Reading an antibody interface on a Psychromonas N-acetyltransferase

The target is an N-acetyltransferase from Psychromonas, possibly a single domain of the protein.

Target sequence: MLQLLKAKAYELKKLADFYAVCGYGGTFNSDDTVFYILQDNKLCAVVRIASEQGIPVLRGMQVLPHLRGQHIGKELLKYMMSKLSPNQLPCYCLPHSHLINFYGEAGFVIAEPSNTPEFLIKRKQSYLQQGLKIELMVKN

The binder is an antibody Fv, with heavy and light variable domains.

Starting design: VH: QVQLQESGPGLVEPSGTLSLTCAVSGGSGSDYFLATWVRQTPGTGLEWIGEIYSNGITNYNPSLKSRVTISVDKSKNQFSLKLSSVIAADTAAYYCARQELFSEDTLYWGQGTLVTVSS VL: DIQMTQSPSSLSASVGDRVSITCRASQNIYSFLNWYQQKPGKAPKLLINAATYLQSGVPSRVSGSGSGTDFTLTISSLQSEDFATYYCQQDYSKSRTFGQGTKVEIK

A model of the two together, with the target as the first chain:
């Protein structure tokens, strides 16, 4: 039984502990918008929208390793998209290239460089310099 | 219903190694947890020593990091603290704590154990 | 590393008094601030997490406020069970630093 929830401020530290257990190095600011799923009352997936230089950026889509491949991430992404306010659009993400179709099903498209904040373009370039295969996507 | 109990030698010689074990009993705890060691000296109050997550990731107090090792043994439901090269200032009450993660369980504490560093 | 400074280090008060304890972080920790109570010979007890969120079973006379670098624990009308040492702790960083403590003693 899946419960899809928006995090309250006092839950953020426990969600950061979830990232640690997943081996994900991301952190929260208290003004991040965070969504999570409980399966049978147990936390199993987390995602957030950070405000970076005033720009909404989707970050930290994590599902417990033994639950991956069961569409939990897709359900969480759908829920998050249904809860976005107009001021949280356009929203950007920088997924690994093999996840383009996953985010594409939620309405993300490859971002046009001329319409994309420069700090995100530089971030993609930094990831590519590290040997990572990253795309820059946007939902309008 | 979850209970934690510290154990180990109460007296350690200077330059030796302080070694403590925290045994966890009771409850059907999560496979996901955060285990913590804290100490308290009469003059300094509470000092966080470090922590270990159920997946083995550790974080240590920077002032102790060169001397501290925290480990977990899931098969025995125990976690441990080793502090090497001890000095008199390491004399303290040592507490273990455990937080069950991803459930609504509370933070559980041991009773504390005094370790004295003396020749 | 994030330093946590509590003030005062001790105070004397009577039952019914209002007391406030302050805690200052050396850098912005947002609202990642916990308050603990500890009585002699006992393990610490978590009172408040996330600066203001009262834990289950903690009486409503206990409250927390603040964000960023400056935080306050307030007990609006002291009771006999409130005489203890209080600690703030940041959990924004991976180091989870405690303040030095504030001893609340009976006058």
């Amino acid at each position: 039984m899946l419960q899809l929830l928006k995090a309250k401020a006092y839950e953020l530290k426990k969600l950061a502990d979830f990232y640690a257990v997943c081996g994900y190095g991301g952190t929260f600011n208290s003004d991040d918008t965070v969504f999570y799923i409980l399966q049978d009352n147990k936390l199993c997936a987390v995602v957030r929208i950070a405000s970076e230089q005033g720009i909404p950026v989707l970050r930290g889509m994590q599902v417990l390793p033994h639950l991956r491949g069961q569409h939990i991430g897709k359900e969480l992404l759908k829920y998050m998209m249904s809860k976005l306010s107009p001021n949280q659009l356009p929203c950007y993400c920088l997924p690994h290239s093999h996840l383009i179709n996953f985010y594409g099903e939620a309405g993300f498209v490859i971002a046009e460089p001329s319409n994309t904040p420069e700090f995100l373009i530089k971030r993609k370039q930094s990831y590519l310099q590290q040997g990572l295969k990253i795309e820059l996507m946007v939902k309008n | 219903q979850v209970q934690l109990q510290e154990s180990g030698p109460g007296l350690v010689e200077p330059s030796g190694t302080l070694s403590l074990t925290c045994a966890v009993s009771g409850g059907s705890g999560s496979d996901y947890f955060l285990a913590t060691w804290v100490r308290q000296t009469p003059g300094t109050g509470l000092e966080w020593i470090g922590e270990i997550y159920s997946n083995g990731i550790t974080n240590y107090n920077p002032s102790l990091k060169s001397r501290v090792t925290i480990s977990v043994d899931k098969s025995k439901n125990q976690f441990s603290l080793k502090l090497s090269s001890v000095i008199a200032a390491d004399t303290a009450a040592y507490y273990c704590a455990r937080q069950e993660l991803f459930s609504e369980d509370t933070l559980y504490w041991g009773q504390g154990t005094l370790v004295t560093v003396s020749s | 590393d994030i330093q946590m400074t509590q003030s005062p280090s001790s105070l004397s008060a009577s039952v019914g008094d209002r007391v406030s304890i302050t805690c200052r972080a050396s850098q912005n920790i947002y609202s990642f601030l916990n308050w603990y109570q500890q009585k002699p010979g006992k393990a610490p007890k978590l009172l408040i997490n996330a600066a203001t969120y009262l834990q289950s079973g903690v009486p409503s006379r206990v409250s927390g406020s603040g964000s960023g670098t400056d935080f306050t624990l307030t007990i609006s009308s002291l009771q006999s069970e409130d005489f203890a040492t209080y600690y703030c702790q940041q959990d924004y960083s991976k180091s989870r630093t405690f303040g030095q403590g504030t001893k609340v003693e009976i006058k």

The site centres on a helical stretch from Ala9 to Cys22, flanked by Phe28 to Ser30, Asn41 to Leu43, and Leu64 to His66. Binder residues carry H: for the heavy chain or L: for the light, and target residues have no prefix. Numbering is sequential along each chain, not by an antibody scheme.

Every structure and binding outcome here is computed, not measured. Each mutant is built on, and compared with, the baseline, meaning the best design so far.

Is the binder predicted to bind better with H:Tyr53Phe and L:Tyr92Trp? H:Tyr53, in CDR-H2, hydrogen-bonds to Asp17 and rests against Asp17, Ala20 and Val21. L:Tyr92, in CDR-L3, only grazes Phe28 and Asn29.

Result: No, far worse. The mutant has no reliable binding pose, and either swap could be responsible.

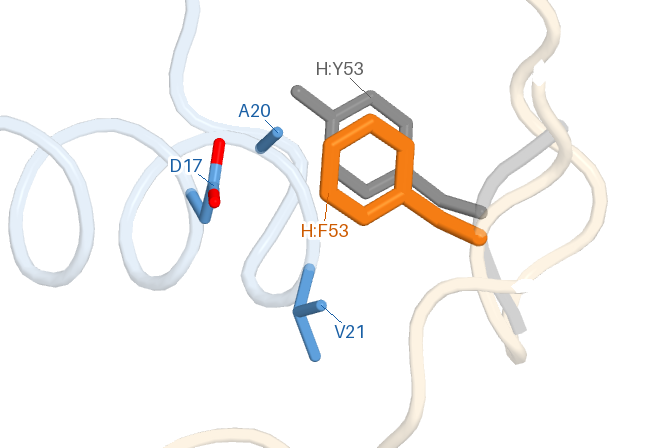
H:Tyr53Phe beside Asp17, Ala20 and Val21, with the old side chain gray, the new one orange and target residues blue. Throughout, dashed lines are the polar contacts of just the one model drawn; some don't hold up in repeat predictions, and the text doesn't count them.

Is H:Tyr53Phe alone a predicted upgrade over the baseline? It removes only the hydroxyl from the ring lying against Asp17.

Result: No, it's a large downgrade. Again no pose is trustworthy, so this swap suffices without the tryptophan. This baseline seems to depend on the hydrogen bond to Asp17.

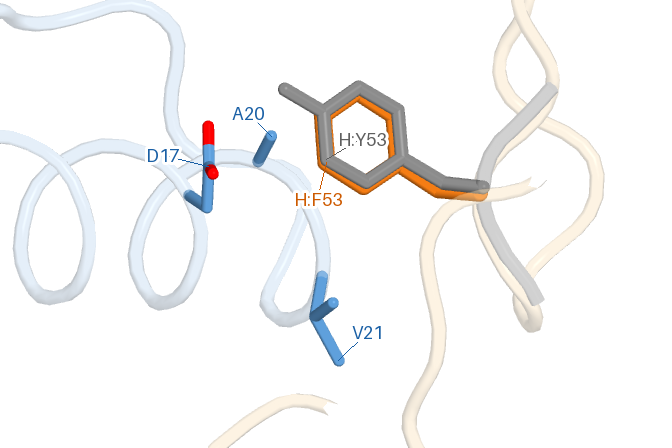
H:Tyr53Phe with Asp17, Ala20 and Val21.

Is the H:Tyr53Ser, H:Leu101Gly mutant worth synthesizing for tighter binding? Both swaps shrink side chains that touch Asp17, the second in CDR-H3.

Result: Probably not; predicted binding looks about the same. However, the binder sits differently, with H:Ser53 hydrogen-bonding to Asn41 and H:Gly101 brushing Tyr10 and Glu11. The tie therefore says little about what the original pose tolerates.

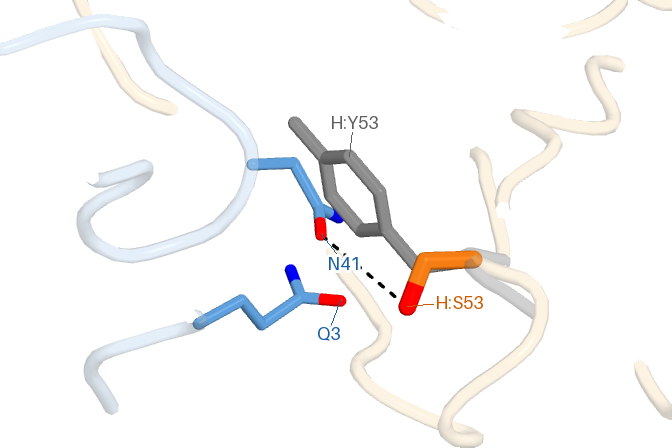
H:Tyr53Ser with Gln3 and Asn41, the old binder laid onto the new pose.

Do H:Phe102Met and L:Ala50Leu improve predicted binding? H:Phe102, in CDR-H3, contacts Asp17, Phe18, Val21, Leu43 and Leu64, and its backbone hydrogen-bonds to that of Leu43. L:Ala50, in CDR-L2, lies against Tyr10.

Result: No, it is far worse, with no dependable pose. Flexible methionine may fill the hydrophobic patch poorly, or leucine may crowd Tyr10.

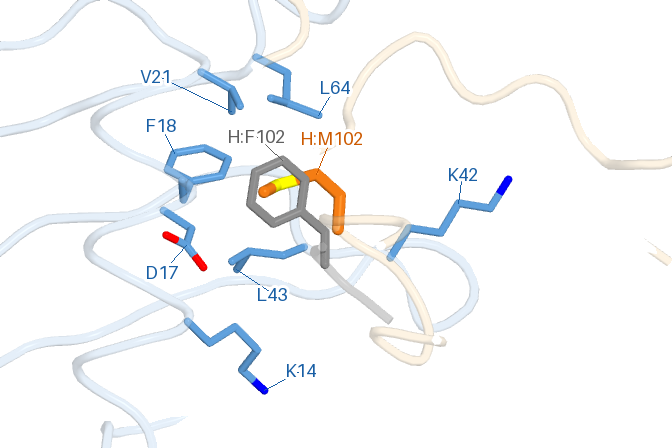
H:Phe102Met among Lys14, Asp17, Phe18, Val21, Lys42, Leu43 and Leu64.

Is H:Tyr53Arg an upgrade in predicted binding? It puts a positive charge where the tyrosine meets Asp17, Ala20 and Val21.

Result: No, it's a steep downgrade, and no convincing pose emerges. Arginine could in principle pair with Asp17, but it may cover Ala20 and Val21 less well than a ring.

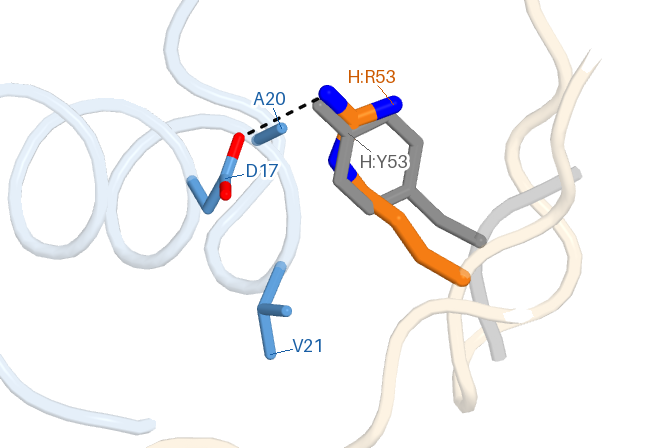
H:Tyr53Arg near Asp17, Ala20 and Val21.

Is the L:Tyr30Thr, L:Tyr53Val mutant worth making? L:Tyr30, in CDR-L1, leans on Asn29, and L:Tyr53, in CDR-L2, on Tyr10.

Result: No, it is predicted to bind far worse. L:Val53 still touches Tyr10, but L:Thr30 has no lasting contact, and framework residue L:Asn49 loses its hydrogen bond to the Tyr10 backbone. Shortening both side chains plausibly loosens the light chain's hold.

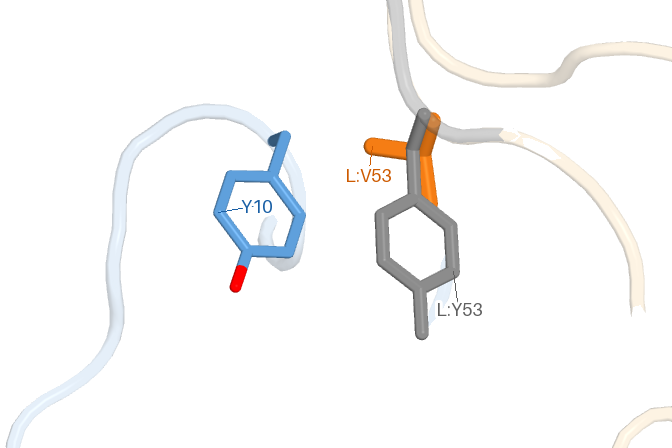
L:Tyr53Val and Tyr10, the old binder laid onto the new pose.

Is the binder expected to bind better with L:Ala50Leu and L:Tyr53Leu? Both original residues press against Tyr10.

Result: No, far worse, with no credible pose. L:Ala50Leu has now appeared in two such mutants, which suggests crowding, although losing the neighbouring ring could also matter.

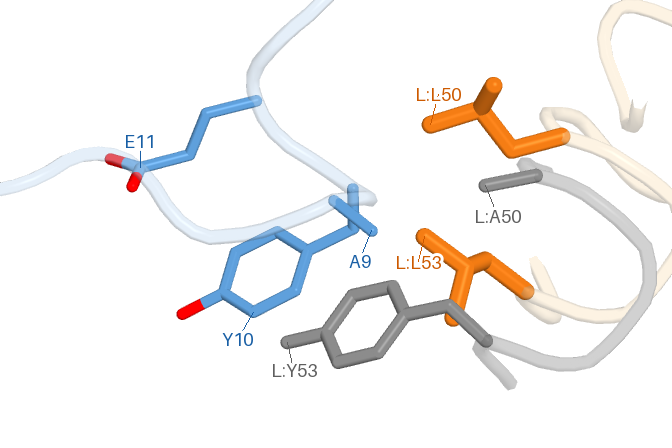
L:Ala50Leu and L:Tyr53Leu beside Ala9, Tyr10 and Glu11.

Is L:Tyr53Phe a predicted upgrade? The swap keeps the ring that meets Tyr10 and drops its hydroxyl.

Result: Yes, it's an upgrade, and it joins the baseline. L:Phe53 still lies against Tyr10, so the contacts do not explain the gain. Perhaps a less polar ring suits a spot where the hydroxyl had no target partner.

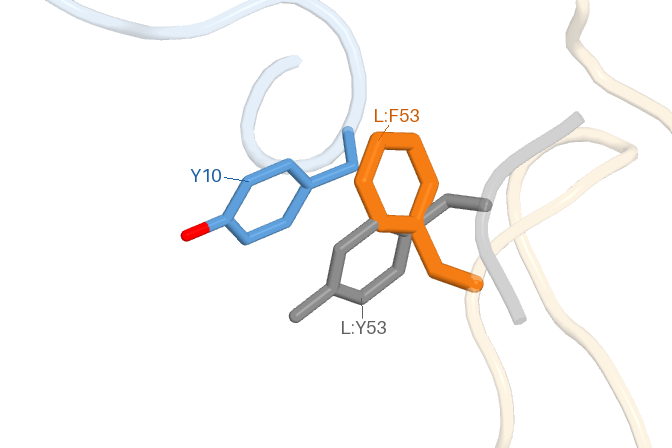
L:Tyr53Phe against Tyr10.

Is a mutant with H:Leu34Arg, H:Phe102Leu and H:Ser103Glu worth synthesizing? H:Leu34, in CDR-H1, hardly reaches Asp17. H:Phe102 covers the patch around Phe18 and Leu43, while its neighbour H:Ser103 skims Asn41.

Result: Yes, likely worth it; predicted binding is better, and all three swaps carry forward. H:Arg34 forms a salt bridge with Asp17. H:Glu103 forms another with Lys42 and makes a backbone hydrogen bond to Lys14. H:Leu102 keeps Phe18, Leu43, Leu64 and the backbone bond, while H:Leu101 picks up Val21.

The new charge pairs may outweigh the costs: H:Tyr32 loses His66, H:Asp105 loses its salt bridge with Lys14, and H:Glu104 approaches the like-charged Glu11. No single swap can be credited.

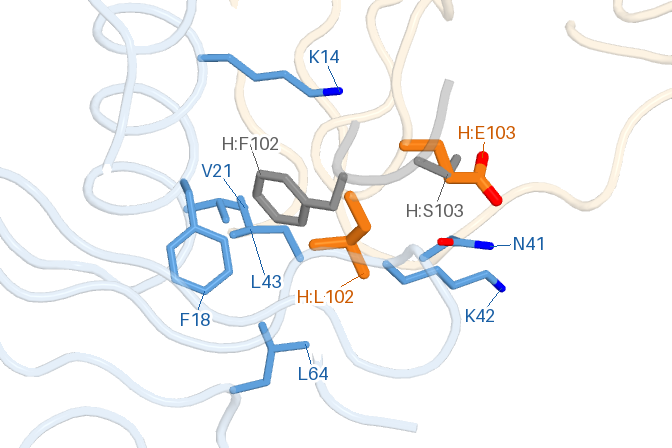
H:Phe102Leu and H:Ser103Glu among Lys14, Phe18, Val21, Asn41, Lys42, Leu43 and Leu64.

Does predicted binding improve with H:Tyr53Lys, H:Ser54Lys and H:Leu101Lys? H:Tyr53 and H:Leu101 both contact Asp17 and Val21, and H:Ser54 just brushes Val21.

Result: No, it is far worse, and the pose becomes uncertain. Three lysines probably bring too much charge to a partly hydrophobic surface where Asp17 already has positive partners.

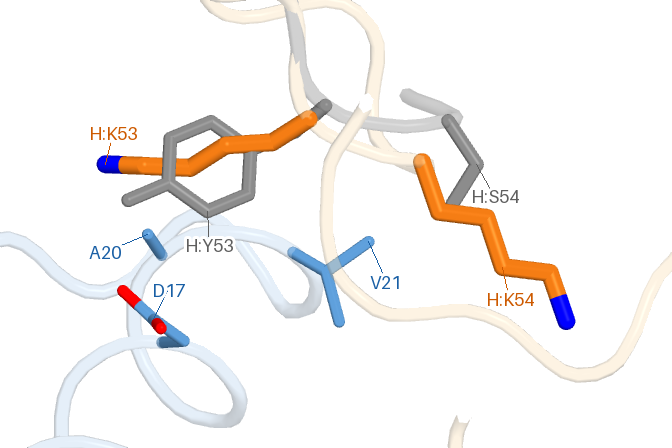
H:Tyr53Lys and H:Ser54Lys near Asp17, Ala20 and Val21, the mutant laid onto the earlier design's pose.

Are H:Leu101Ile and L:Tyr30Gln together a predicted upgrade? H:Leu101 touches Asp17 and Val21, and in this baseline L:Tyr30 rests on Ser30.

Result: Yes, it's an upgrade, and both enter the baseline. H:Ile101 adds Phe18 to its contacts. L:Gln30 hydrogen-bonds to Asn29 and Ser30, including the Ser30 backbone. H:Tyr32 also regains His66, and H:Arg34 now packs against Asp17. Isoleucine's branching may fit the helix better, and an amide suits a polar loop, but their shares are unknown.

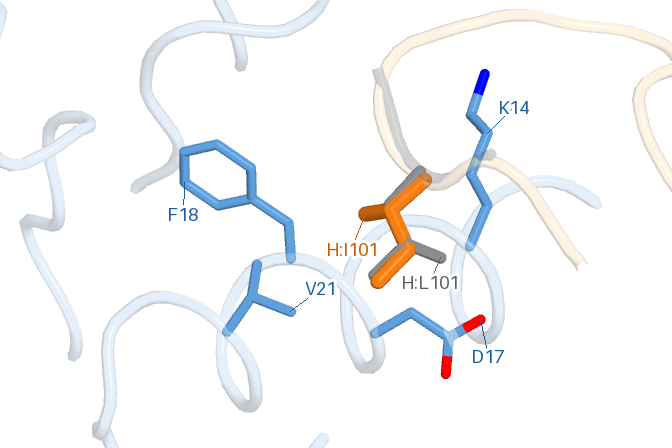
H:Leu101Ile beside Lys14, Asp17, Phe18 and Val21.

Is the H:Ile101Leu, L:Ala50Gln mutant worth making? H:Ile101 sits against Asp17, Phe18 and Val21, and L:Ala50 against Tyr10.

Result: No, it is expected to bind far worse. L:Gln50 keeps Tyr10 and adds hydrogen bonds to the backbones of Ala9 and Lys13. Yet H:Leu101 retains only Asp17, and H:Tyr53 slips off Val21. The larger glutamine may displace the heavy chain, though the return to leucine could contribute. Extra hydrogen bonds need not make up for lost packing.

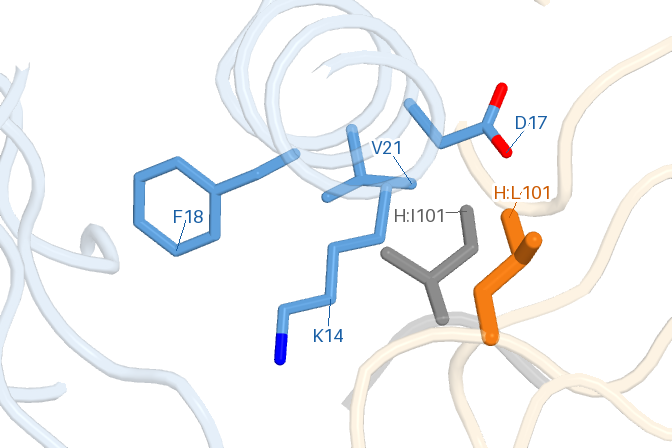
H:Ile101Leu with Lys14, Asp17, Phe18 and Val21.

Is the binder predicted to bind better with H:Tyr53Phe and H:Glu103Asp? H:Tyr53 still hydrogen-bonds to Asp17, and H:Glu103 packs and pairs with Lys42.

Result: No, about the same, so the baseline stands. H:Phe53 keeps its packing on Asp17, Ala20 and Val21, and H:Asp103 keeps the salt bridge and makes a backbone hydrogen bond to Lys14. Losing this hydroxyl was very costly in the starting design. It may matter less now that H:Arg34 also holds Asp17, although other residues have changed too.

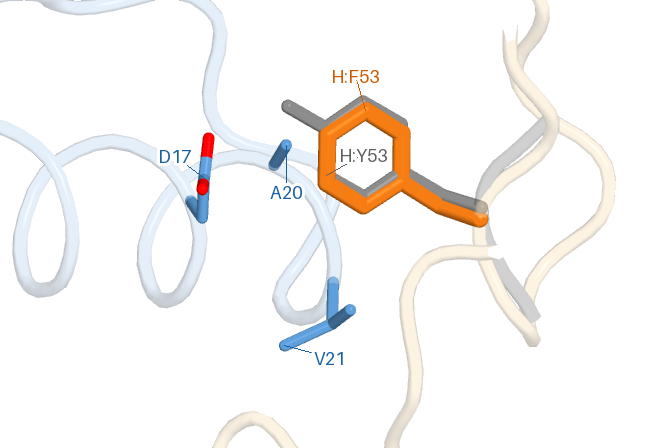
H:Tyr53Phe against Asp17, Ala20 and Val21.

Are H:Ile101Gln and L:Ala50Leu an upgrade in predicted binding? The isoleucine meets Asp17, Phe18 and Val21, and the alanine meets Tyr10.

Result: No, it's a large downgrade, with no reliable pose. Glutamine is a polar match for a largely hydrophobic spot, and every enlargement of L:Ala50 has accompanied a large drop. Neither swap is tested alone.

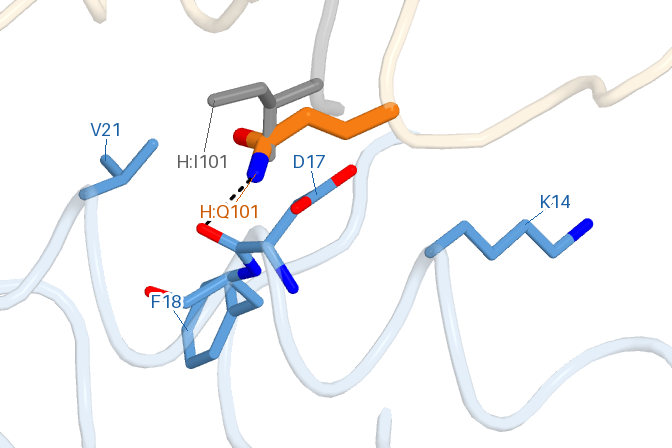
H:Ile101Gln near Lys14, Asp17, Phe18 and Val21.

Is a mutant with H:Tyr32Asn, H:Phe33Met and L:Arg96Thr worth synthesizing? In CDR-H1, H:Tyr32 contacts Val21, Leu64 and His66, hydrogen-bonding to the last, while H:Phe33 grazes Val21. L:Arg96, in CDR-L3, forms a salt bridge with Asp17.

Result: No, predicted binding is far worse. H:Asn32 scarcely reaches Val21, and the other two new residues make no consistent contact. Losing both a broad aromatic contact and a salt bridge is the likely cause.

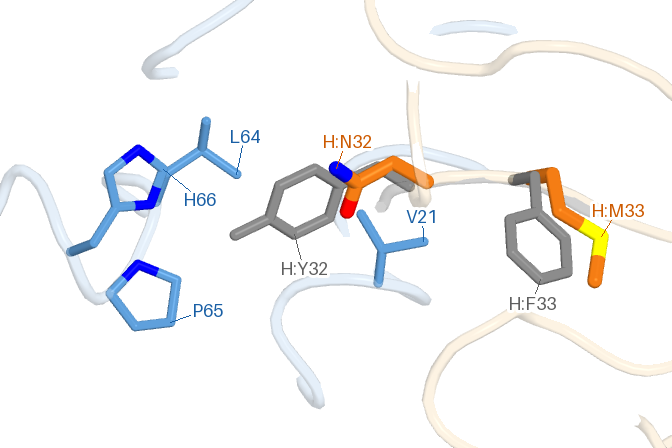
H:Tyr32Asn and H:Phe33Met beside Val21, Leu64, Pro65 and His66.

Do H:Phe33Tyr, H:Ser54Tyr and H:Asn55Val improve predicted binding? The first two positions only skim Val21. H:Asn55, in CDR-H2, touches Val21 and hydrogen-bonds to the backbones of Ala20 and Val21.

Result: No, it is worse. H:Val55 keeps the Val21 contact but cannot make those bonds, and neither tyrosine adds a firm contact. H:Ile57 gains Ala20, apparently too little to replace an amide bonded to the end of the helix.

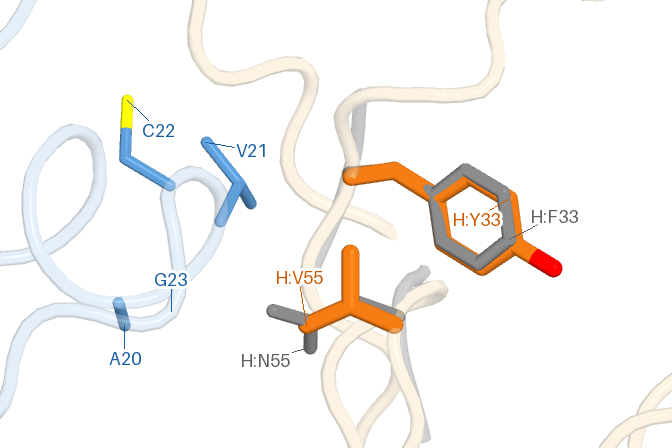
H:Asn55Val and H:Phe33Tyr near Ala20, Val21, Cys22 and Gly23.

Is L:Phe32Tyr a predicted upgrade? This CDR-L1 ring lies against Leu12, Lys13 and Ser30.

Result: No, it's a sideways move, and the baseline stays. L:Tyr32 keeps Lys13, reaches Thr27 and hydrogen-bonds to the Phe28 backbone, while L:Tyr92 also engages Thr27. The ring leaves Leu12 and Ser30, however, and L:Gln30 loses a hydrogen bond to Ser30. Gains and losses seem to cancel.

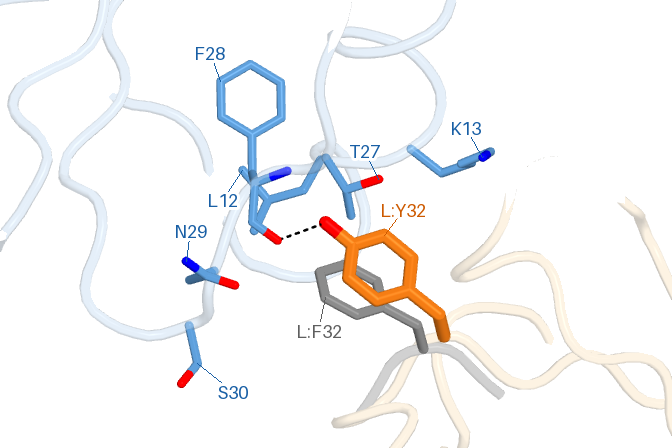
L:Phe32Tyr among Leu12, Lys13, Thr27, Phe28, Asn29 and Ser30.

The best design overall carries H:Leu34Arg, H:Leu101Ile, H:Phe102Leu, H:Ser103Glu, L:Tyr30Gln and L:Tyr53Phe. It is predicted to bind far better than the start, with a confidently modelled interface.

Final design: VH: QVQLQESGPGLVEPSGTLSLTCAVSGGSGSDYFRATWVRQTPGTGLEWIGEIYSNGITNYNPSLKSRVTISVDKSKNQFSLKLSSVIAADTAAYYCARQEILEEDTLYWGQGTLVTVSS VL: DIQMTQSPSSLSASVGDRVSITCRASQNIQSFLNWYQQKPGKAPKLLINAATFLQSGVPSRVSGSGSGTDFTLTISSLQSEDFATYYCQQDYSKSRTFGQGTKVEIK

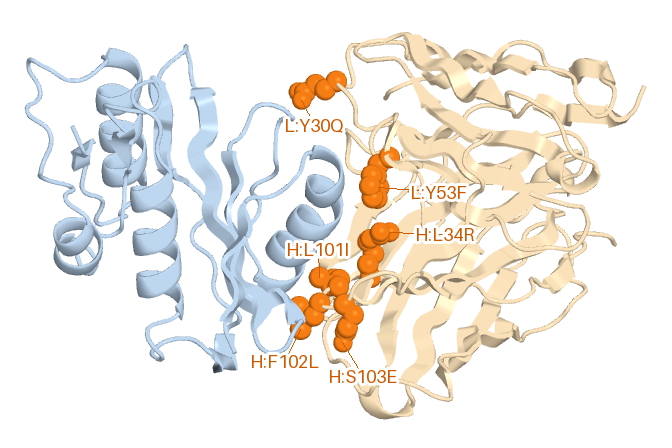
The final complex, target pale blue and binder pale orange, with side chains that differ from the start as orange spheres.

The predictions favor hydrophobic cover for Phe18, Val21, Leu43 and Leu64, supplied by H:Ile101, H:Leu102 and H:Tyr32, together with a ring at H:53. They favor matched charges around that patch: H:Arg34 and L:Arg96 for Asp17, and an acid at H:103 for Lys42. Amides suit the polar edges, with H:Asn55 at the end of the helix and L:Gln30 at Asn29 and Ser30.

At Tyr10, the predictions favor phenylalanine at L:53, a small L:Ala50 and the hydrogen bond from L:Asn49. At Lys13, either phenylalanine or tyrosine serves at L:32, alongside L:Asp91.

They argue against positive charge at H:53, and against removing its hydroxyl in a design like the starting one. On weaker evidence from combined swaps, they also discourage bulk at L:50, long polar side chains at H:101, and giving up the contacts of H:Tyr32, H:Asn55 or L:Arg96.